The target was a bacterial polymerase/histidinol phosphatase N-terminal domain-containing protein.

Target sequence: MNLALKADIHIHTREDPEDLIYYSSFELIDMAAQEGFKVLSITNHNTLTYSEYLKDYARERGITLIPGIELTIKGRHVLVYNVDPQKIRRDSLESLEELKDTNTLIVAPHPFFPGTCALRGYFLKYIHIFDAVEVSHFYSKTVDFNRPAARLAKKAGLPLVGTSDAHQRLQFGHTYSNIYCEEDPVSVIEAIKKGKVDVVSKPLSIPTMAKIGLRMFWRNNVILKLRKNANAKKLLANE

Starting minibinder: LEKELEKPFSGDLKKFRKIVKKQRKNGMTLKALKKDFNKAVKKGDLAGQIFAAMLIKALRRGDDLEKFIDKREKELEKE

Structure prediction before any mutation:
């Protein structure tokens, strides 16, 4: 029996082209190392945030970094890991089947959460494609949108993986996974597919949920709008 | 969907055996299993959809399918 590797495979960093995140991938790795993480994947939107330099930076801190992407397909989010970027097609959810391989992983992120990016009915329609289902950090004792996905996963024999989906430092560390495997990307992927994962999670307090939500609202509806308006003014001024 | 997921799949063992019998005739291939999966989706047959997906996953993993089937049948008999 392998020792447990503390893992989080759904995280966003400043290099994300679509969202406002204040910490860099290097700062994420430093923070995660201090908290005892052994496995990370940076899954920025529609882009691969992975290089030999970043991999080596993580390794020097005891972290196995797995290449990952949060894809948007028909407005829905899907997590893919250890895939050849040249094979990625985003025209349909069926195209994800072309990525299926012994050494790749496809995860359904928080499929029944509110919002237009959640898979919802597409999760069930394409359930044979997904290797695992995410348990999201963003829930309380009384409100938990993870439950329908967890019930469906149990019926279908589909493994669960706990992740942060962090865009803010405050989101990190509340939900994660203990994965029983050797410290390399292929071994991690195999362990997840075989369900050798214990999800570690505690519900958020209402104040913490409110803080996360208010910061997200402020970033998306105020700060990002101000930056877009400033960029538009710069473009009009021919800067 | 939530209401249906809260209940045991009625007649599950009989339905699972029917799918397995059909798939044994068809060679237990990915193509044949996906055909059954897609049929279940069109019919709104949640249990059939789940059972076909489980067999697809077992096939992709390289499992001994007969051993997987025996284990699943035993689990369904206990309900």
């Amino acid at each position: 029996m392998n020792l447990a590797l503390k893992a989080d495979i759904h995280i966003h960093t400043r290099e994300d082209p679509e969202d406002l995140i204040y910490y860099s991938s290097f700062e994420l790795i430093d923070m995660a190392a201090q908290e005892g993480f052994k496995v990370l994947s940076i899954t920025n939107h529609n882009t691969l945030t992975y290089s030999e330099y970043l991999k080596d930076y993580a390794r020097e801190r005891g972290i196995t970094l797995i290449p990952g992407i949060e894809l948007t397909i028909k407005g829905r989010h899907v997590l893919v890991y250890n895939v050849d970027p040249q094979k990625i097609r985003r025209d349909s959810l069926e195209s994800l089947e072309e990525l299926k391989d012994t050494n790749t992983l496809i995860v359904a992120p928080h499929p029944f959460f509110p919002g237009t990016c959640a898979l919802r009915g597409y999760f069930l329609k394409y359930i044979h494609i997904f290797d695992a289902v995410e348990v999201s950090h963003f829930y309380s004792k009384t409100v938990d949108f993870n439950r329908p996905a967890a019930r469906l996963a149990k019926k279908a024999g589909l493994p669960l993986v706990g992740t942060s989906d962090a865009h803010q430092r405050l989101q990190f560390g509340h939900t994660y996974s203990n994965i029983y495997c050797e410290e390399d990307p292929v071994s991690v992927i195999e362990a997840i597919k075989k369900g050798k994962v214990d999800v570690v999670s505690k519900p958020l307090s209402i104040p913490t949920m409110a803080k996360i939500g208010l910061r997200m609202f402020w970033r998306n509806n105020v700060i990002l709008k101000l930056r877009k308006n400033a960029n538009a003014k710069k473009l009009l001024a021919n800067e | 969907l939530e209401k249906e997921l809260e209940k045991p799949f009625s007649g599950d063992l009989k339905k699972f055996r029917k799918i397995v019998k059909k798939q044994r005739k068809n060679g237990m291939t990915l193509k044949a299993l996906k055909k059954d999966f897609n049929k279940a989706v069109k019919k709104g047959d949640l249990a059939g959809q789940i059972f076909a997906a489980m067999l697809i996953k077992a096939l992709r993993r390289g499992d001994d399918l007969e051993k997987f089937i025996d284990k699943r049948e035993k689990e369904l008999e206990k309900e």

All structures and binding changes below were predicted by computation, and none was checked by measurement.

## Mutant 1: R60E + R72W

Binder R60, in helix 4, formed a salt bridge with target E97, hydrogen-bonded to the H128 backbone and lay against the like-charged K100. Binder R72, in helix 5, grazed target K155. Predicted binding was sharply reduced, and the starting design remained the running best. No reliable binding mode emerged. A glutamate facing target E97 would plausibly be repelled, though the tryptophan may also have contributed.

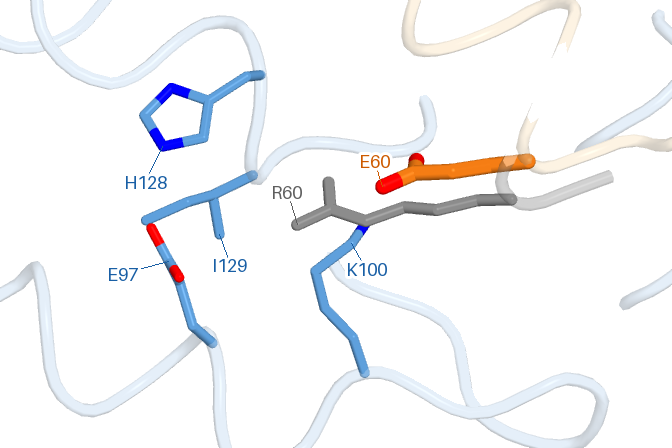
R60E with target E97, K100, H128 and I129, showing the old side chain in gray, the new in orange and target residues in blue. Here and below, any dashes link polar atoms that lie close in one sampled model; the text follows the consensus of the predictions, so the two can differ.

## Mutant 2: F9W + R60S

Binder F9, in the loop after helix 1, rested on target K155, while R60 engaged target E97, K100 and H128. The pair was predicted to weaken binding greatly and was dropped. Again the binder could not be placed with confidence. Serine lacks arginine's charge and reach, a possible cause that could not be separated from the added bulk at position 9.

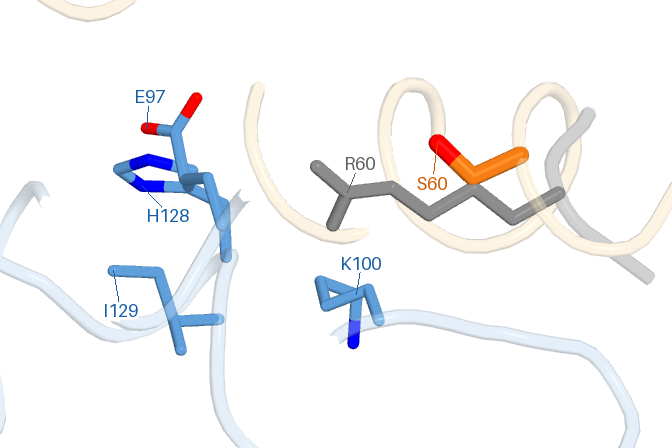
R60S with target E97, K100, H128 and I129.

## Mutant 3: Q49Y + I50F

In binder helix 4, Q49 lay against target L124 and hydrogen-bonded to its backbone, while I50 contacted target L152, K155 and A156. The modelled interface deteriorated severely, leaving the running best in place. No dependable pose was found. Adjacent aromatic rings may have been too bulky for this face of the helix.

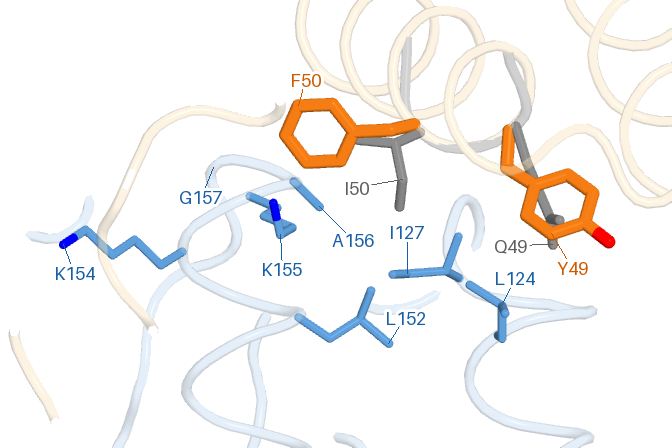
Q49Y + I50F laid onto the earlier design's pose, with target L124, I127, L152, K155 and A156.

## Mutant 4: Q49A

This mutation removed the binder amide that hydrogen-bonded to target L124. Predicted binding was reduced, and the mutant was set aside. A49 made no lasting contact with the target, although binder K57 gained a hydrogen bond to the target F130 backbone. A methyl group was probably too short to replace glutamine's packing, and it cannot donate a hydrogen bond.

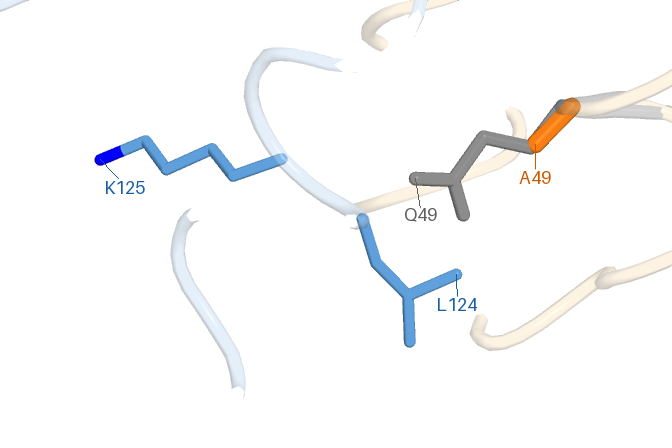
Q49A with target L124 and K125.

## Mutant 5: K57R

Binder K57, farther along helix 4, leaned on target L158. Arginine was predicted to strengthen binding, and this mutant became the running best. R57 kept the L158 contact and hydrogen-bonded to the backbone of target I127 and A156. Binder L5 also gained a backbone hydrogen bond to target K155. The broad guanidinium group can donate in several directions, which likely suited the backbone carbonyls here.

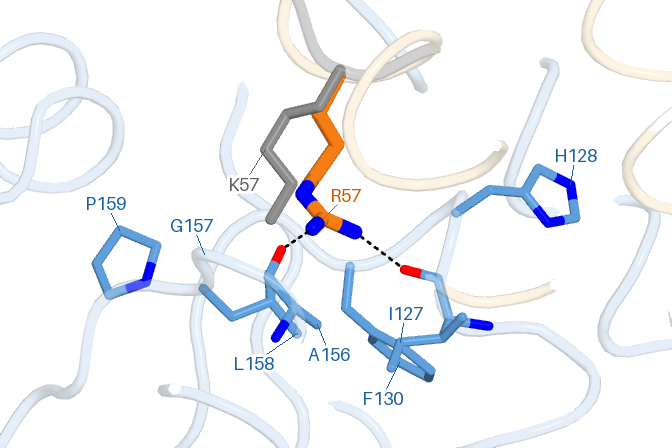
K57R with target I127, A156, L158 and neighboring residues.

## Mutant 6: Q23H + A47D

Neither binder Q23, in helix 2, nor A47, in helix 4, touched the target consistently. Predicted binding improved, and both mutations were carried forward alongside K57R. D47 formed a salt bridge with target K155, while H23 stayed out of contact. Binder L1 lost its contact with target F112, and L5 lost its packing on L152 and its hydrogen bond to K155. The new charge pair was the likelier source of the gain, but neither mutation was tested alone.

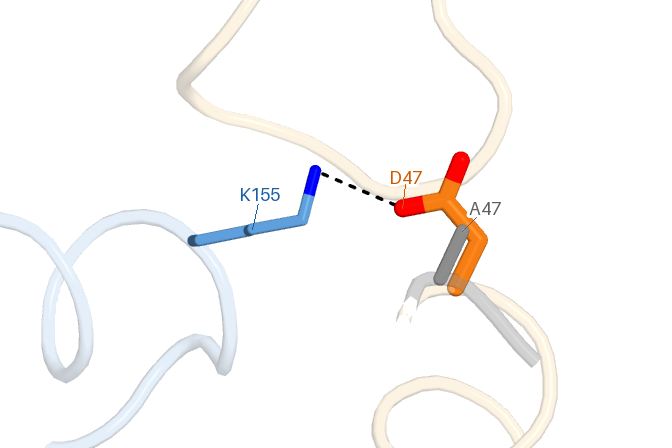
A47D with target K155.

## Mutant 7: E6Q + F37L

Binder E6, in helix 1, only brushed target K155 in the running best, whereas F37, in helix 3, lay across target K125, I127 and H128. The modelled interface deteriorated markedly, and neither mutation was kept. L37 retained only H128, and Q6 skimmed target R151. The binder shifted, bringing its N-terminus onto target F112 and L124 and breaking the Q49 hydrogen bond. Leucine probably covered this patch less well than a ring, though the lost charge at position 6 may also have mattered.

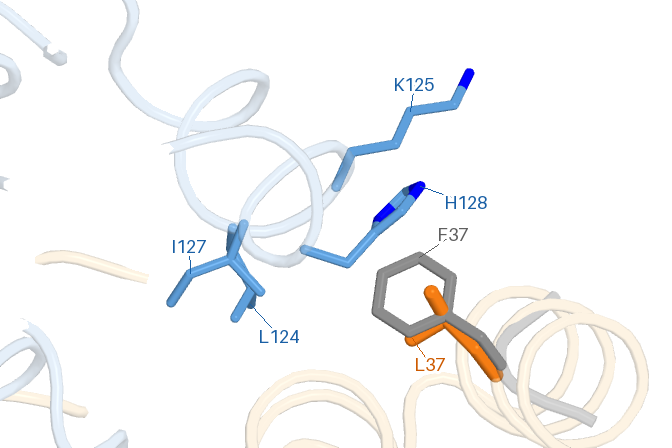
F37L with target L124, K125, I127 and H128.

## Mutant 8: F37H

Here a smaller, polar ring replaced the binder phenylalanine covering target K125, I127 and H128. The change was predicted to weaken binding and was not retained. H37 made only glancing contact with those residues and target L124, while binder L46 gained contact with target K155. The patch appeared to prefer a broad, nonpolar surface.

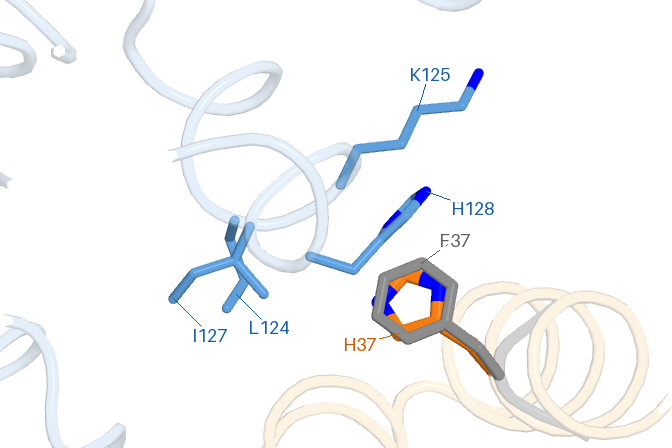
F37H with target L124, K125, I127 and H128.

## Mutant 9: F9Y

Binder F9 had no persistent target contact in the running best. With tyrosine, predicted binding was reduced, so phenylalanine stayed. Y9 nevertheless hydrogen-bonded to target R151 and lay against R151 and K155, and binder D12 gained a salt bridge with K155. These added contacts did not explain the loss.

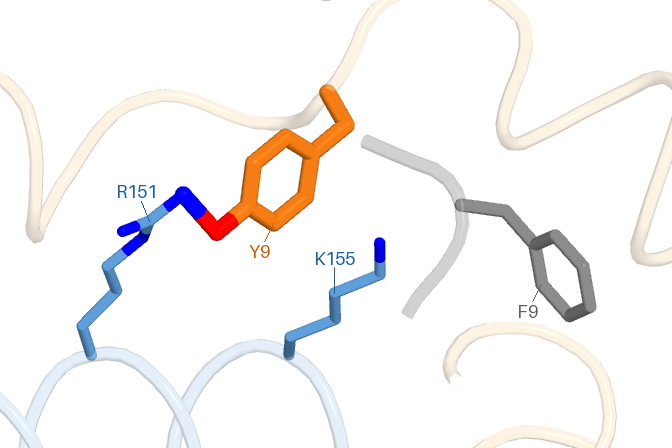
F9Y with target R151 and K155, the old binder laid onto the new pose.

## Mutant 10: R57L

In the running best, binder R57 hydrogen-bonded to the target A156 backbone and rested on L158. Leucine was predicted to weaken binding considerably, and arginine was kept. L57 contacted target H128, A156 and L158, and binder L1, L5 and I50 gained packing. However, the salt bridge from binder D47 to target K155 disappeared, as did the contacts of binder A53 with target I127 and H128. Nonpolar contact apparently could not replace a long, positively charged hydrogen-bond donor.

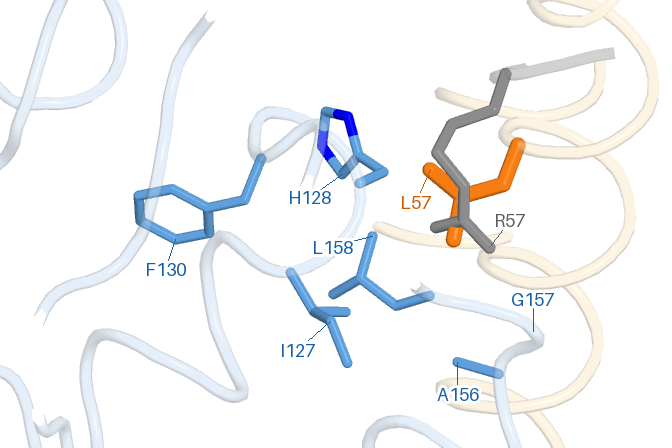
R57L with target H128, A156, L158 and neighboring residues.

## Mutant 11: K34A

Binder K34, in helix 3, lay against target E97 and formed a salt bridge with it. The modelled interface deteriorated steeply, and the mutant was discarded. A34 had no stable target contact. Gains elsewhere, including a salt bridge from binder D12 to target K155, did not compensate. Alanine probably gave up the lysine's interactions without offering anything in their place.

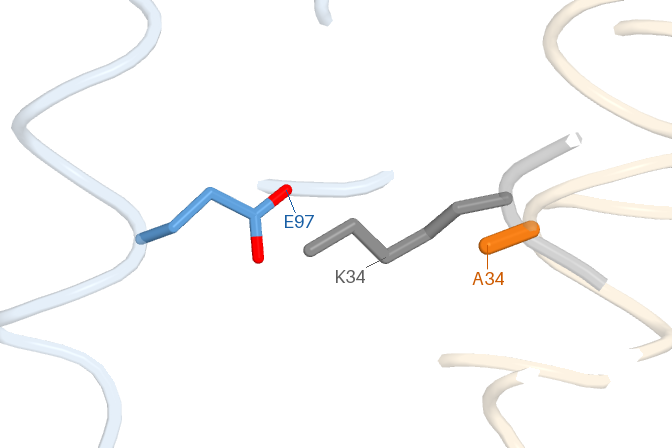
K34A with target E97.

## Mutant 12: F37Y + I50L

Binder F37 covered target K125, I127 and H128, and I50 sat against target K155 and A156. Predicted binding was reduced, so the running best stood. Y37 hydrogen-bonded to the backbone of target L124 and K125 while still contacting I127 and H128, and L50 additionally reached target I127 and L152. The pose moved, with new contacts from binder F9, D12 and R61. The richer contacts did not account for the result, although fitting the hydroxyl or the reshaped side chain may have carried a cost.

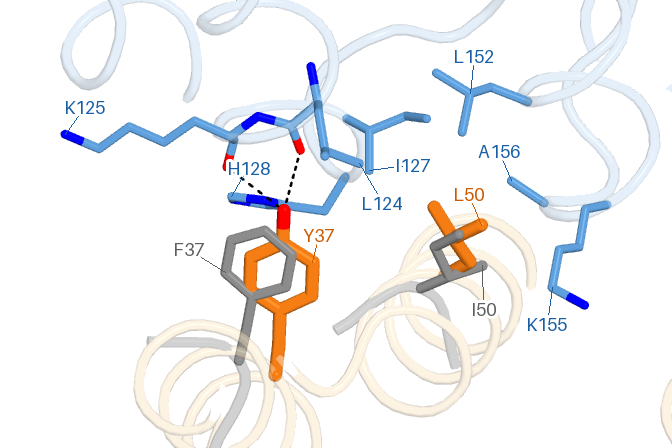
F37Y + I50L with target L124, K125, I127, H128, L152, K155 and A156.

## Mutant 13: K34H + F37Y

Both mutations fell in binder helix 3, where K34 paired with target E97 and F37 lay over target K125, I127 and H128. Together they were predicted to weaken binding substantially and were not adopted. H34 still touched E97, with a hydrogen bond replacing the salt bridge, and Y37 again bonded to the target L124 and K125 backbone. A largely neutral histidine may have been a poorer partner for E97, but its effect could not be separated from the tyrosine's.

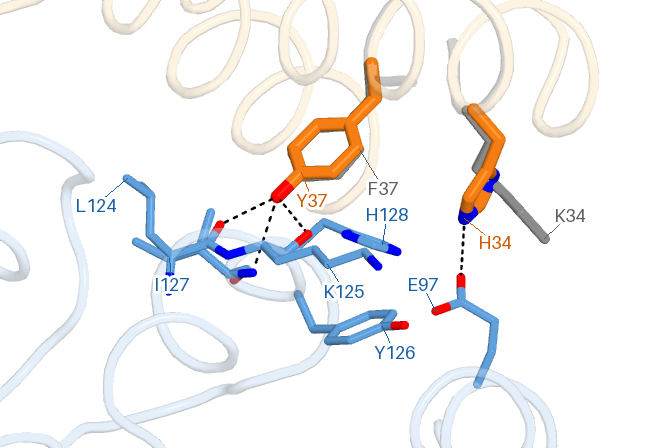
K34H + F37Y with target E97, L124, K125, I127 and H128.

## Mutant 14: N38D + Q49I

Binder N38, in helix 3, made no regular target contact, while Q49 held target L124 through packing and a backbone hydrogen bond. The modelled interface deteriorated, and the pair was left behind. D38 stayed clear of the target, and I49 only grazed target L124 and I127. The binder repositioned, its N-terminal residues meeting target F112, R120 and L124. Branched, nonpolar isoleucine likely fitted less well than glutamine, though N38D was not tested separately.

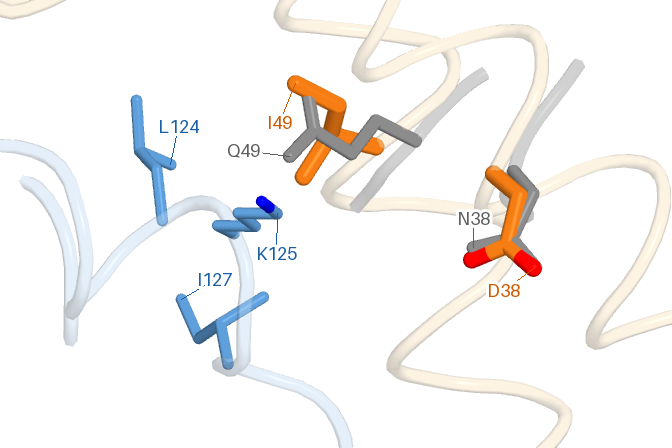
N38D + Q49I with target L124, K125 and I127.

## Mutant 15: Q49F

An aromatic ring replaced the binder glutamine that bonded to the target L124 backbone. Predicted binding was greatly reduced, and glutamine was retained. F49 lay against L124 without a hydrogen bond, and binder L46 lost its own contact with that residue. New contacts from binder L5 and R60 did not make up the difference. The ring may have crowded out L46 as well as removing the polar interaction.

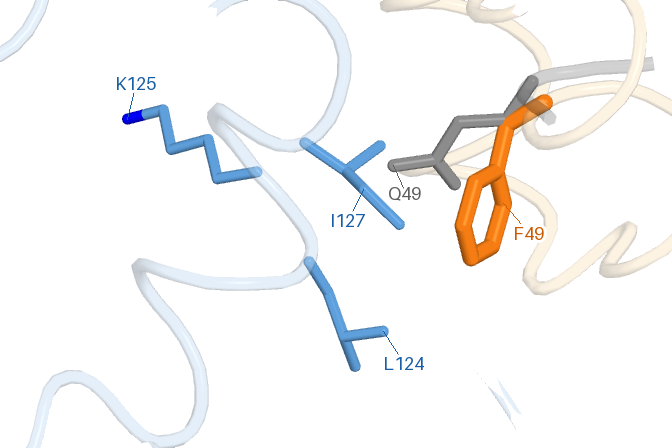
Q49F with target L124, K125 and I127.

## Mutant 16: K34L + I50A

Binder K34 formed its salt bridge with target E97, and I50 contacted target K155 and A156. The combination was predicted to strengthen binding and became the running best. L34 settled on target H128, while A50 kept the K155 and A156 contacts. The pose shifted, placing binder L1 and E2 on target F112 and L1 on L124, and the Q49 hydrogen bond was lost. A smaller residue at position 50 may have let the binder reseat, with leucine supplying packing that A34 could not. Neither mutation could be credited alone.

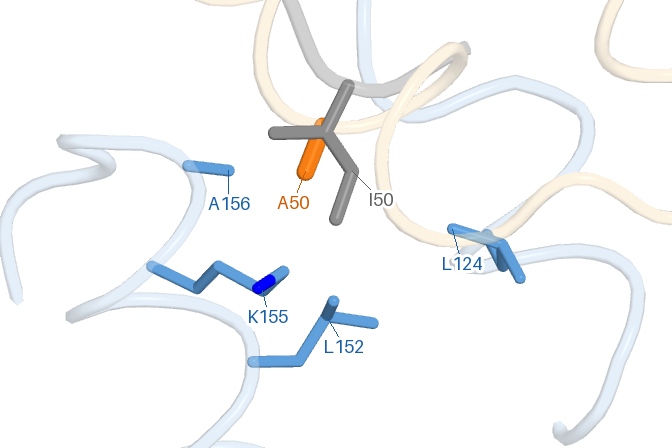
I50A with target L124, L152, K155 and A156.

## The final design

The best design overall carried Q23H + K34L + A47D + I50A + K57R. Its predicted binding was greatly improved over the start, and its interface was modelled with confidence.

Final sequence: LEKELEKPFSGDLKKFRKIVKKHRKNGMTLKALLKDFNKAVKKGDLDGQAFAAMLIRALRRGDDLEKFIDKREKELEKE

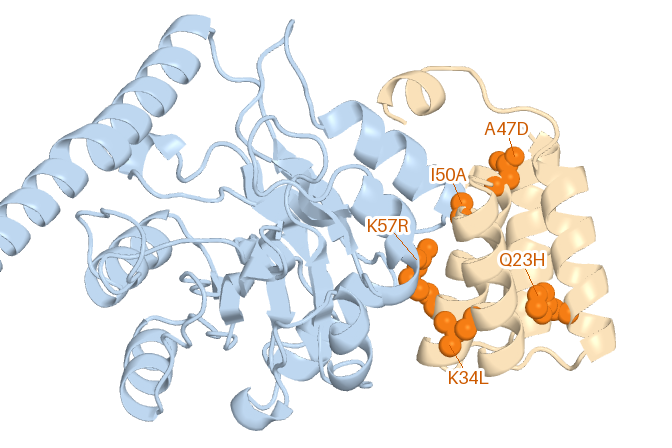
The whole final complex, with the target pale blue, the binder pale orange and side chains that differ from the start as orange spheres.

## What the target wants

The predictions favored an interface carried by binder helices 3 and 4. At binder position 57, arginine reaching the target I127 and A156 backbone outperformed lysine and leucine. Phenylalanine was preferred at 37, over target K125, I127 and H128, and glutamine at 49, against target L124, even though its hydrogen bond was absent in the end.

Evidence from paired mutations also favored arginine at binder position 60 facing target E97, an acid at 47 beside target K155, and leucine at 34 combined with alanine at 50. In that combination, the salt bridge from position 34 was dispensable. Binder L1, E2 and L5 completed the modelled interface around target F112.

The predictions argued against polar rings at binder positions 9 and 37, aromatic bulk at 49, larger residues at 50, alanine alone at 34 and loss of either helix 4 arginine at 57 or 60. Extra contacts did not by themselves mean stronger predicted binding.